User: What is the target, and where is the site?

Advisor: It is a heavy metal transporter from the Terrabacteria group, possibly just one domain. The site spans several strands, neighboring loops and a little helix.

User: The binder is a nanobody, and both chains are numbered sequentially.

Target: MRKIARIENLDCAVCAAKLEKAISDIAGVNAASLNFISQRLSLDINDAEYASAVEKIHKVAKKLEPDCVIKGL

Starting binder: QVQLQESGGGLVQAGGSLRLSCAASGNIFRIEAMGWYRQAPGKERELVAGITSDGRTKYADSVKGRFTISRDNAKNTVYLQMNSLKPEDTAVYYCAVEAEPPGNPFLIYSYWGQGTQVTVSS

In silico complex, binder last:
Amino acid sequence: MRKIARIENLDCAVCAAKLEKAISDIAGVNAASLNFISQRLSLDINDAEYASAVEKIHKVAKKLEPDCVIKGL
Amino acid sequence: QVQLQESGGGLVQAGGSLRLSCAASGNIFRIEAMGWYRQAPGKERELVAGITSDGRTKYADSVKGRFTISRDNAKNTVYLQMNSLKPEDTAVYYCAVEAEPPGNPFLIYSYWGQGTQVTVSS
Repeated sequence: MRKIARIENLDCAVCAAKLEKAISDIAGVNAASLNFISQRLSLDINDAEYASAVEKIHKVAKKLEPDCVIKGL
Repeated sequence: QVQLQESGGGLVQAGGSLRLSCAASGNIFRIEAMGWYRQAPGKERELVAGITSDGRTKYADSVKGRFTISRDNAKNTVYLQMNSLKPEDTAVYYCAVEAEPPGNPFLIYSYWGQGTQVTVSS
């Protein structure tokens, strides 16, 4: 399953790179690309693990970047 | 292949101005965003300014009011007008492009220029 989300309130490029890596390491996430200037998060998620992966994505984002908001998942 | 051609760097006195240009060419389907990063010795690379395909802009706090980003979509070119330059603006400036390649438009890749030196003397 391919999803395109938007990330708001993410103001640090180094932080974006760390968040991208953390998301790409989540079980069920086959690929993740976080484009800092575009504020775009592109995801390829295993269909069977989609709900679990989305929950973990939000948890990781809240832990690393408490103020950021991911829309479109 | 994607090529980024940067120009406009150099040495300038404090208070002066420079205009950076970066033209993107090659195997690109669609450009989603363009921008400029900089890196001074011993520091992490930071975003200076970015502009999206729909015209939204973003600036580092340290350059707001002094730097202006713009793009020419017909030429796939991004510009950075740098006014009121300070010695702390001294860095290598890198053009960055976020673009879809032909054939796999789902993931947007980041492409980088070789960098151009900007040196601001006091």

Advisor: All structures here are modeled, so every binding effect is a prediction, not a measurement.

User: Binder Ile108, in CDR3, rests against target Asn35 and Arg40, its backbone hydrogen-bonding to Ser33 and Asn35. True or false: Ile108→Tyr is predicted to bind less tightly.

Advisor: False; predicted binding is roughly equal. Tyrosine adds a hydrogen bond to target Arg40 but loses Asn35, plausibly an even trade. Ile108 stays.

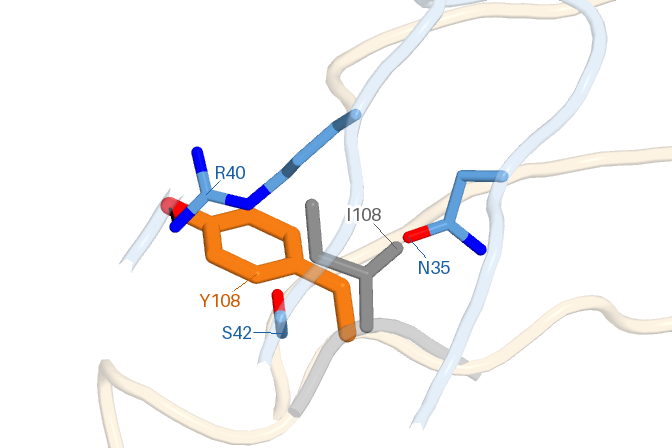
Ile108→Tyr near target Asn35, Arg40 and Ser42, with old side chain gray, new orange and target residues blue. In every panel, a dashed line is a polar contact in that particular model; some don't hold up in repeat predictions, and the text doesn't count them.

User: Binder Gly35, in CDR1, grazes target Ile37, while Pro105 in CDR3 has no steady contact. With Gly35→Asn and Pro105→Thr, would predicted binding suffer?

Advisor: Yes, it would, and no reliable pose emerges. Crowding near target Ile37 or a slacker CDR3 could be responsible.

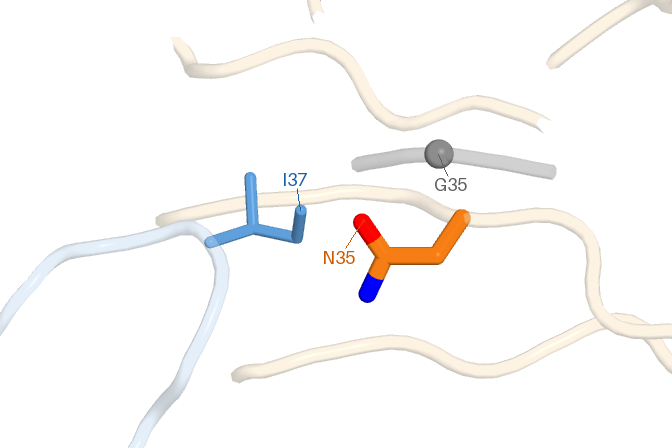
Gly35→Asn beside target Ile37.

User: Binder Leu107, in CDR3, leans on target Ser42. Give a verdict on Leu107→Val with Gly35→Leu: tighter, looser or the same?

Advisor: Much looser in the prediction, again without a trustworthy pose. Both replacements of binder Gly35 suggest limited room there, but neither is tested alone.

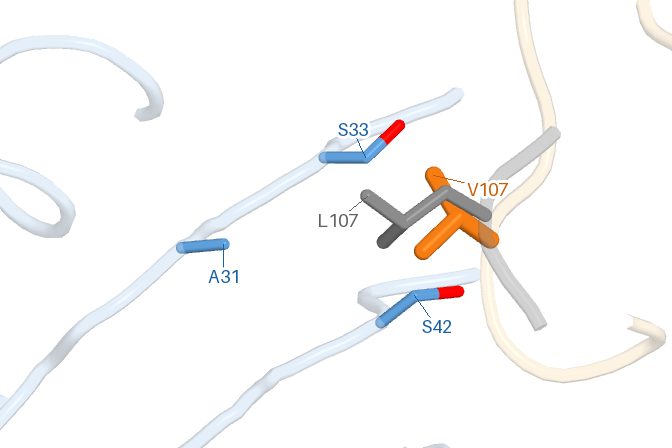
Leu107→Val near target Ala31, Ser33 and Ser42.

User: Binder Lys58, in CDR2, forms a salt bridge with target Asp11. True or false: Lys58→Arg with Leu107→Phe strengthens predicted binding.

Advisor: True, and this becomes the parent. Arginine hydrogen-bonds to the backbone of target Leu10 and Phe36 and lies against Phe36. Phenylalanine covers target Ala31, Ser33 and Ser42, though binder Ile108 loses its bond to Ser33. Arginine's multiple hydrogen-bond donors and a broad ring over small residues could both help.

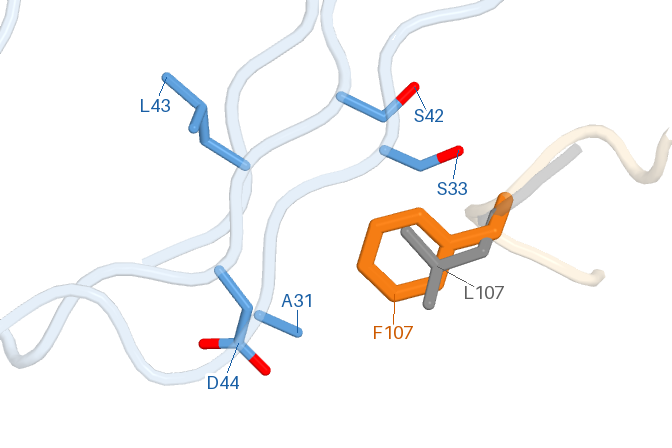
Leu107→Phe near target Ala31, Ser33, Ser42, Leu43 and Asp44.

User: Do Arg58→Trp and Phe107→Thr, replacing the residues that make those new contacts, give a weaker binder?

Advisor: Yes, far weaker by prediction, with no dependable pose. Tryptophan lacks arginine's charge and flexibility, and threonine offers less surface than phenylalanine; either may matter.

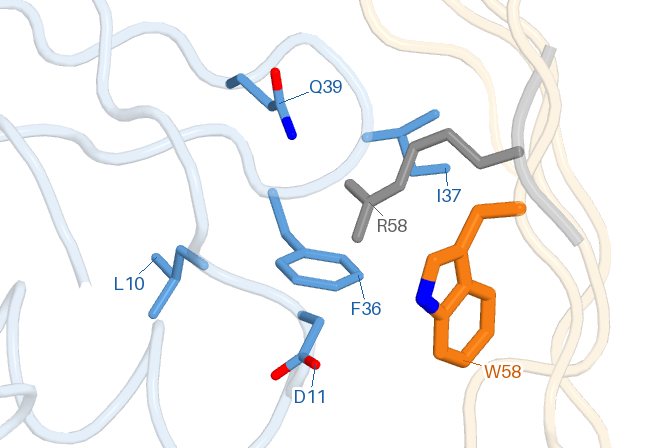
Arg58→Trp near target Leu10, Asp11, Phe36, Ile37 and Gln39.

User: Binder Ile108 still contacts target Asn35 and Arg40, with a backbone bond to Asn35. How's predicted binding affected by Ile108→Pro?

Advisor: Positively, making a new parent. Proline keeps those contacts and restores the backbone bond to target Ser33. Binder Glu100 gains a salt bridge to target Arg40, Phe106 a backbone bond to Ser42, and Phe107 contact with Leu43, while Arg58 loses its packing against Phe36. Proline's ring probably holds CDR3 in a shape that fits the strands.

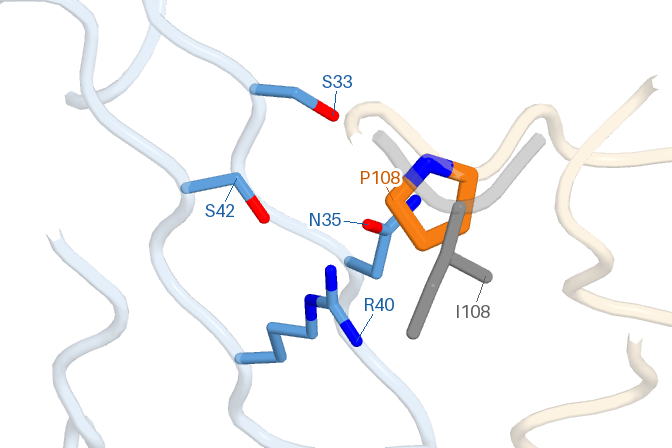
Ile108→Pro near target Ser33, Asn35, Arg40 and Ser42.

User: In this parent, binder Arg58 also pairs with target Asp11, and Phe107 and Pro108 lie along the strands. True or false: Arg58→Tyr, Phe107→Val and Pro108→Leu together bind less tightly.

Advisor: True, as modeled. Tyrosine only skims target Asp11, valine only skims Arg40, and leucine keeps the packing without the backbone bonds. Binder Pro105 gains a backbone bond to target Arg40, but Glu32 loses its salt bridge there. The blame cannot be divided.

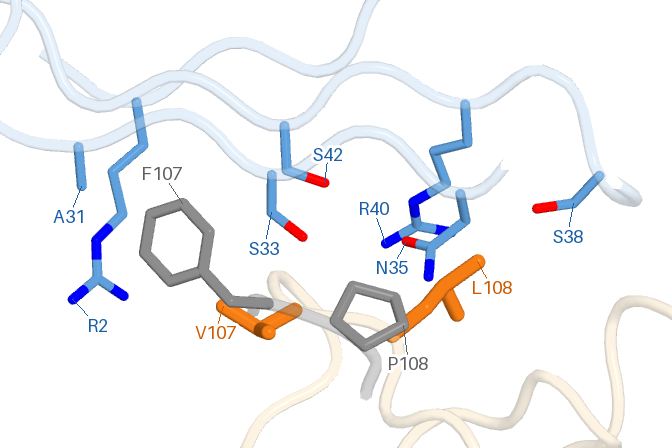
Pro108→Leu and Phe107→Val near target Ala31, Ser33, Asn35, Arg40 and Ser42.

User: Binder Met34 in CDR1 brushes target Ile37, and Ser110 in CDR3 brushes Asn35, which Pro108 also contacts. With Met34→Ile, Pro108→Ala and Ser110→Ala, would binding suffer?

Advisor: Yes, it is expected to. Ile34 remains marginal and Ala110 makes no steady contact. Ala108 keeps both backbone bonds but loses the packing against target Asn35 and Arg40, a plausible cause, though not isolated.

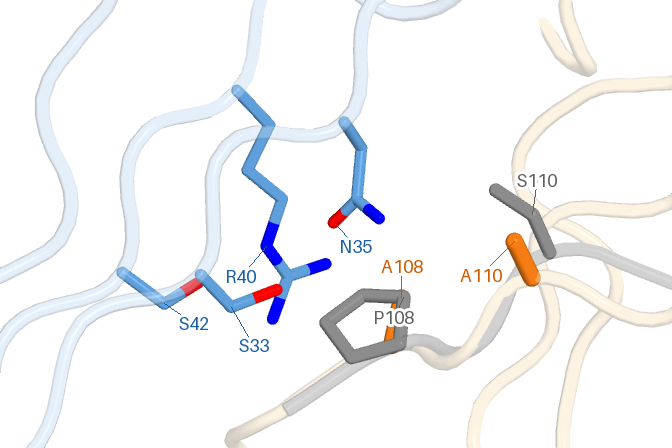
Pro108→Ala and Ser110→Ala near target Ser33, Asn35, Arg40 and Ser42.

User: Binder Arg58 reaches target Leu10, Asp11 and Phe36. Your verdict on Arg58→Val alone: tighter, looser or the same?

Advisor: Looser, the prediction says. Valine makes no lasting contact, presumably being too short and unable to supply a charge or side-chain hydrogen bonds. This isolates arginine's value over a small nonpolar residue.

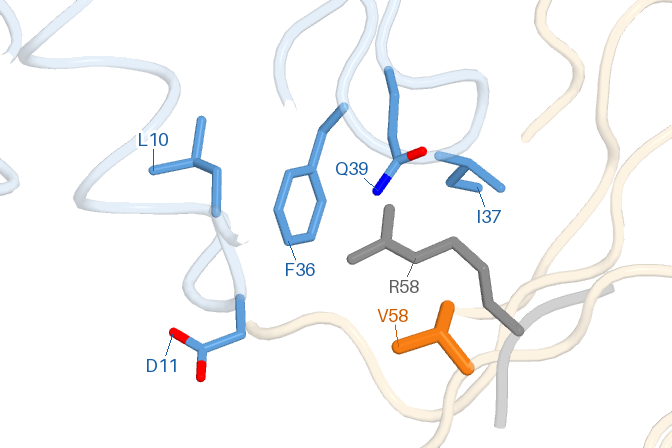
Arg58→Val near target Leu10, Asp11, Phe36, Ile37 and Gln39.

User: Binder Gly50, in CDR2, just reaches target Ile37, and Pro108 meets Asn35 and Arg40. True or false: Gly50→Asp with Pro108→Ala strengthens binding.

Advisor: False; predicted binding gets much weaker. Aspartate presses on target Ile37, and binder framework Leu47 loses Phe36 and Ile37. Ala108 again lacks proline's packing, and Phe107 trades target Leu43 for Ala32. A charge against a hydrophobic patch is probably costly.

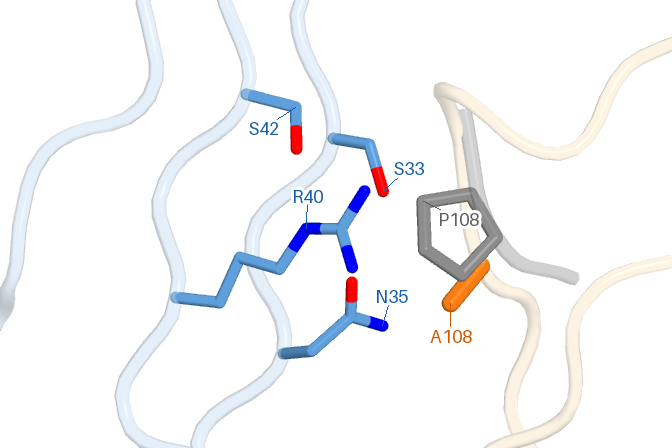
Pro108→Ala near target Ser33, Asn35, Arg40 and Ser42.

User: Binder Phe106 covers target Arg2, Lys3, Ile4 and Ser42, with backbone bonds to Arg40 and Ser42, next to Phe107's patch. Do Phe106→Asp and Phe107→Asn make a weaker binder?

Advisor: Yes, far weaker in the model, with no credible pose. Small polar side chains probably cannot replace the surface two rings bury, even with positive target residues near the aspartate.

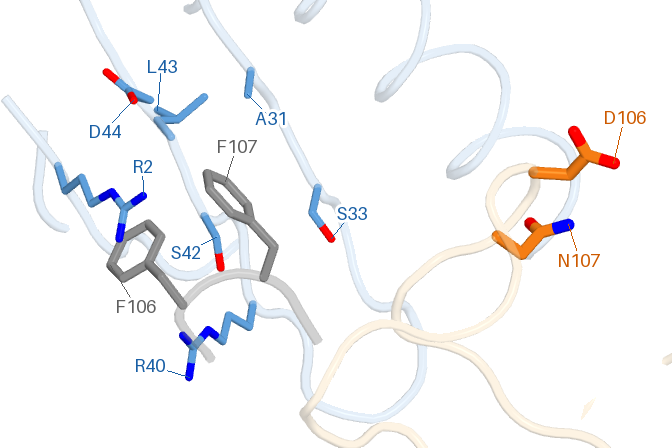
Phe106→Asp and Phe107→Asn, laid onto the parent's pose, near target Arg2, Ala31, Ser33, Arg40 and Ser42.

User: Back to binder Gly50, at the edge of target Ile37. How's predicted binding affected by Gly50→Ser alone?

Advisor: Negatively. Serine hardly touches target Ile37, yet binder Leu47 loses Phe36 and Ile37, and Arg58 loses its bond to Leu10. Even a small side chain here seems to disturb how the target loop sits.

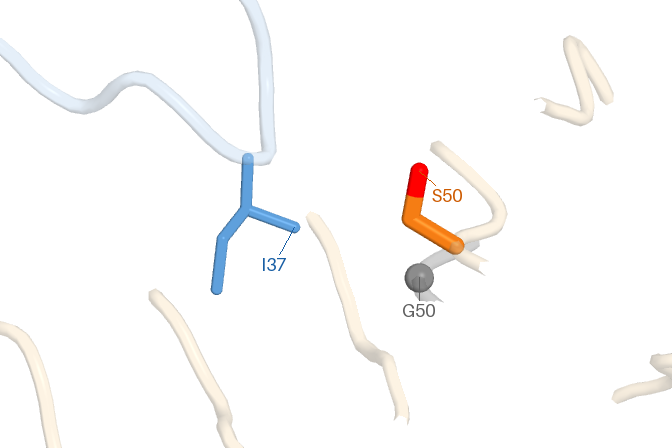
Gly50→Ser beside target Ile37.

User: Binder Thr52, in CDR2, lightly touches target Ile37 and Ser38, and Glu100 in CDR3 pairs with Arg40. True or false: Thr52→Ser with Glu100→Leu binds less tightly.

Advisor: False; it is predicted to bind more tightly and becomes the parent. Serine touches as lightly, and leucine only grazes target Arg40. Binder Phe106 loses its bond to target Ser42, Phe107 loses Leu43, and Arg30 nears the like-charged Arg40. These contacts don't explain the gain.

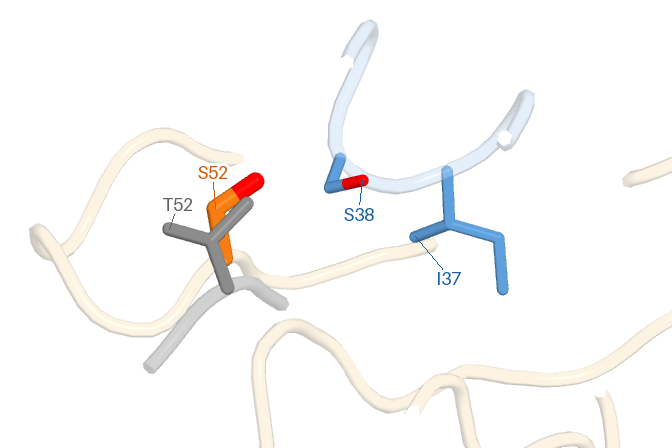
Thr52→Ser beside target Ile37 and Ser38.

User: Binder Ser52 skims that same pair, while Pro101 and Tyr109 in CDR3 have no steady contacts. With Ser52→Thr, Pro101→Leu and Tyr109→Lys, would binding suffer?

Advisor: No, predicted binding improves, so all three carry forward. The restored threonine remains peripheral, Leu101 and Lys109 stay off the target, and binder Phe107 loses target Ser33. An effect on loop shape is possible, but the contacts offer no explanation.

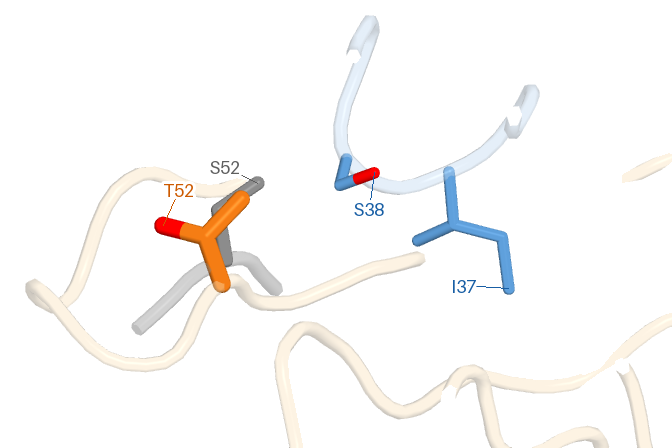
Ser52→Thr beside target Ile37 and Ser38.

User: Binder Phe29 in CDR1 and Pro105 lack steady contacts, and Ser110 grazes target Asn35. What's the verdict on Phe29→Tyr, Pro105→Arg and Ser110→Thr?

Advisor: About the same predicted binding, so the parent stands. Tyrosine stays clear, arginine brushes target Arg40 and threonine brushes Asn35, apparently all too peripheral to matter.

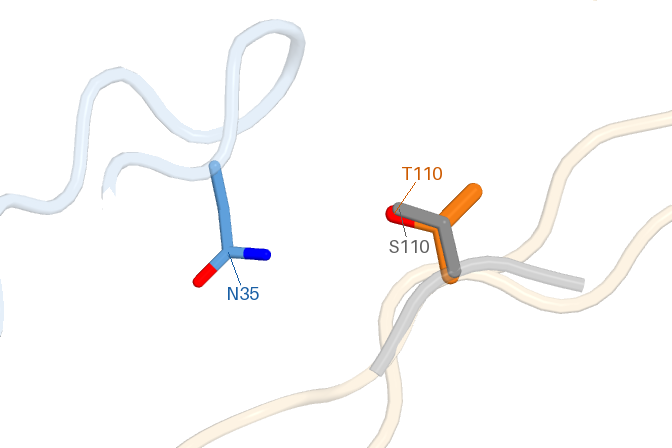
Ser110→Thr beside target Asn35.

User: True or false: Ser110→Thr alone, at that light contact with target Asn35, strengthens binding.

Advisor: False; computed binding is essentially unchanged, and Ser110 stays. Threonine, another small hydroxyl residue, touches just as lightly. Binder Phe107 regains target Leu43 without evident benefit.

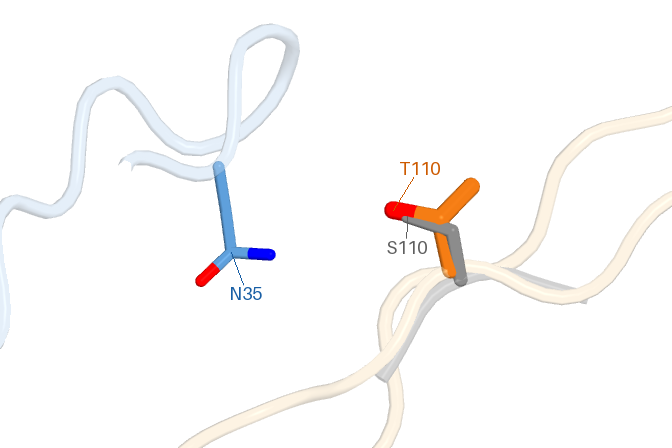
Ser110→Thr beside target Asn35.

User: Binder Gly50 and Ser110 border target Ile37 and Asn35, while Phe106 spans Arg2 to Ile4 and Ser42. Do Gly50→Ala, Phe106→Pro and Ser110→Asp weaken binding?

Advisor: Yes, greatly by prediction, and the pose is uncertain. Proline removes both the aromatic ring and the backbone NH, and alanine may crowd position 50, but no mutation is isolated.

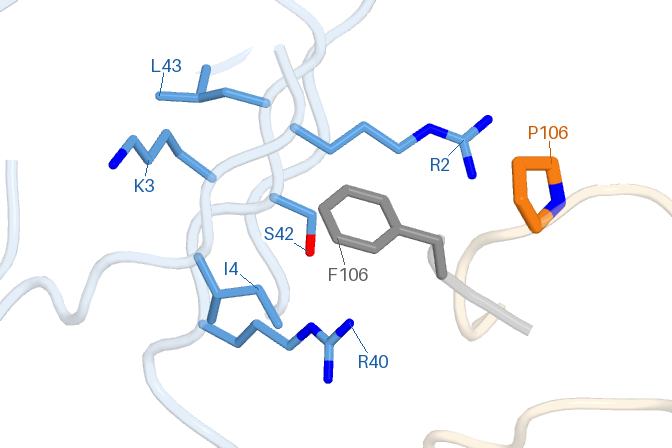
Phe106→Pro, laid onto the parent's pose, near target Arg2, Lys3, Ile4, Arg40 and Ser42.

User: Binder Asn104, in CDR3, has no steady contact, and Pro108 sits against target Asn35 and Arg40, bonding to Asn35 through its backbone. How's predicted binding affected by Asn104→Asp with Pro108→Thr?

Advisor: Very negatively, despite new polar contacts. Aspartate pairs with target Arg2. Threonine keeps the packing, hydrogen-bonds to Arg40 and shifts the backbone bond to Ser33. Binder Ser110 gains a bond to target Asn35 and Phe107 reaches Leu43, while Arg56 loses Gln39. Losing proline's rigidity may outweigh the gains, though the contacts don't settle it.

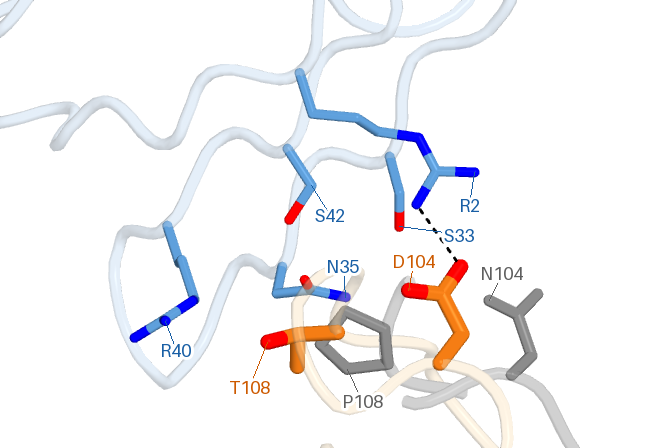
Pro108→Thr and Asn104→Asp near target Arg2, Ser33, Asn35, Arg40 and Ser42.

User: Binder Arg56, in CDR2, hydrogen-bonds to target Gln39 near the like-charged Arg6, and Gly50 borders Ile37. True or false: Gly50→Trp with Arg56→Thr binds less tightly.

Advisor: True, far less tightly as modeled. Threonine loses contact, and tryptophan lies against target Ser38. Binder Tyr37 picks up target Phe36 and Phe107 regains Ser33, but Leu47 loses Phe36 and Ile37, and Arg58 loses Leu10. That echoes Gly50→Ser, suggesting the same loop is displaced.

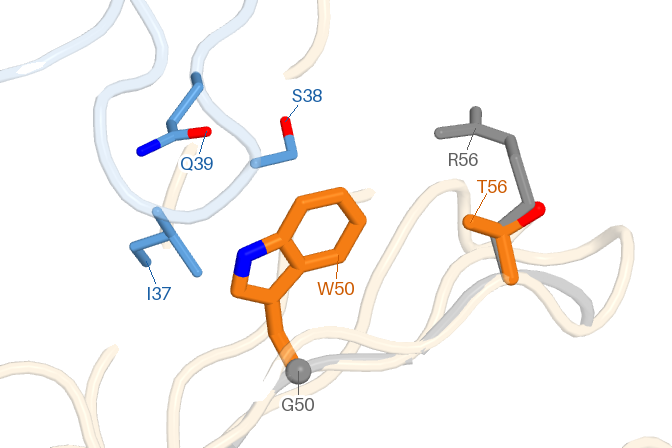
Arg56→Thr and Gly50→Trp near target Ile37, Ser38 and Gln39, with the old binder laid onto the new pose.

User: Which design is best overall?

Advisor: The parent from the Ser52→Thr, Pro101→Leu and Tyr109→Lys round. It carries Lys58→Arg, Glu100→Leu, Pro101→Leu, Leu107→Phe, Ile108→Pro and Tyr109→Lys, and is predicted to bind far better than the start, with a confidently modeled interface.

Its sequence: QVQLQESGGGLVQAGGSLRLSCAASGNIFRIEAMGWYRQAPGKERELVAGITSDGRTRYADSVKGRFTISRDNAKNTVYLQMNSLKPEDTAVYYCAVEALLPGNPFFPKSYWGQGTQVTVSS

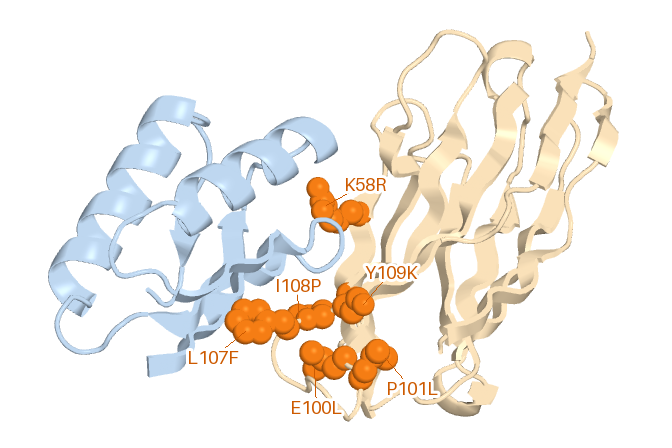
The final complex, target pale blue and binder pale orange, with side chains differing from the start as orange spheres.

User: So what does this target want from a binder?

Advisor: Along the target's strands, the predictions favor large hydrophobic rings at binder 106 and 107, covering target Arg2 to Ile4, Ala31 and Ser42, followed by proline at 108 against Asn35 and Arg40. At the target's loops, they favor a long, positive arginine at binder 58, bonding to the backbone of Leu10 and Phe36, and glycine at 50, which seems to let binder Leu47 meet target Phe36 and Ile37.

Binder Ala33 and Tyr37 also contact target Ile37, Glu98 hydrogen-bonds to the Phe36 to Ser38 loop, and Glu32 pairs with Arg40, though no round mutates them. Leu100, Leu101 and Lys109 come with unexplained predicted gains.

The predictions argue against a side chain at binder 50 or a short nonpolar one at 58. From combined mutations only, they also disfavor enlarging Gly35, shrinking either phenylalanine, or giving up Pro108, even when the variant gains polar contacts.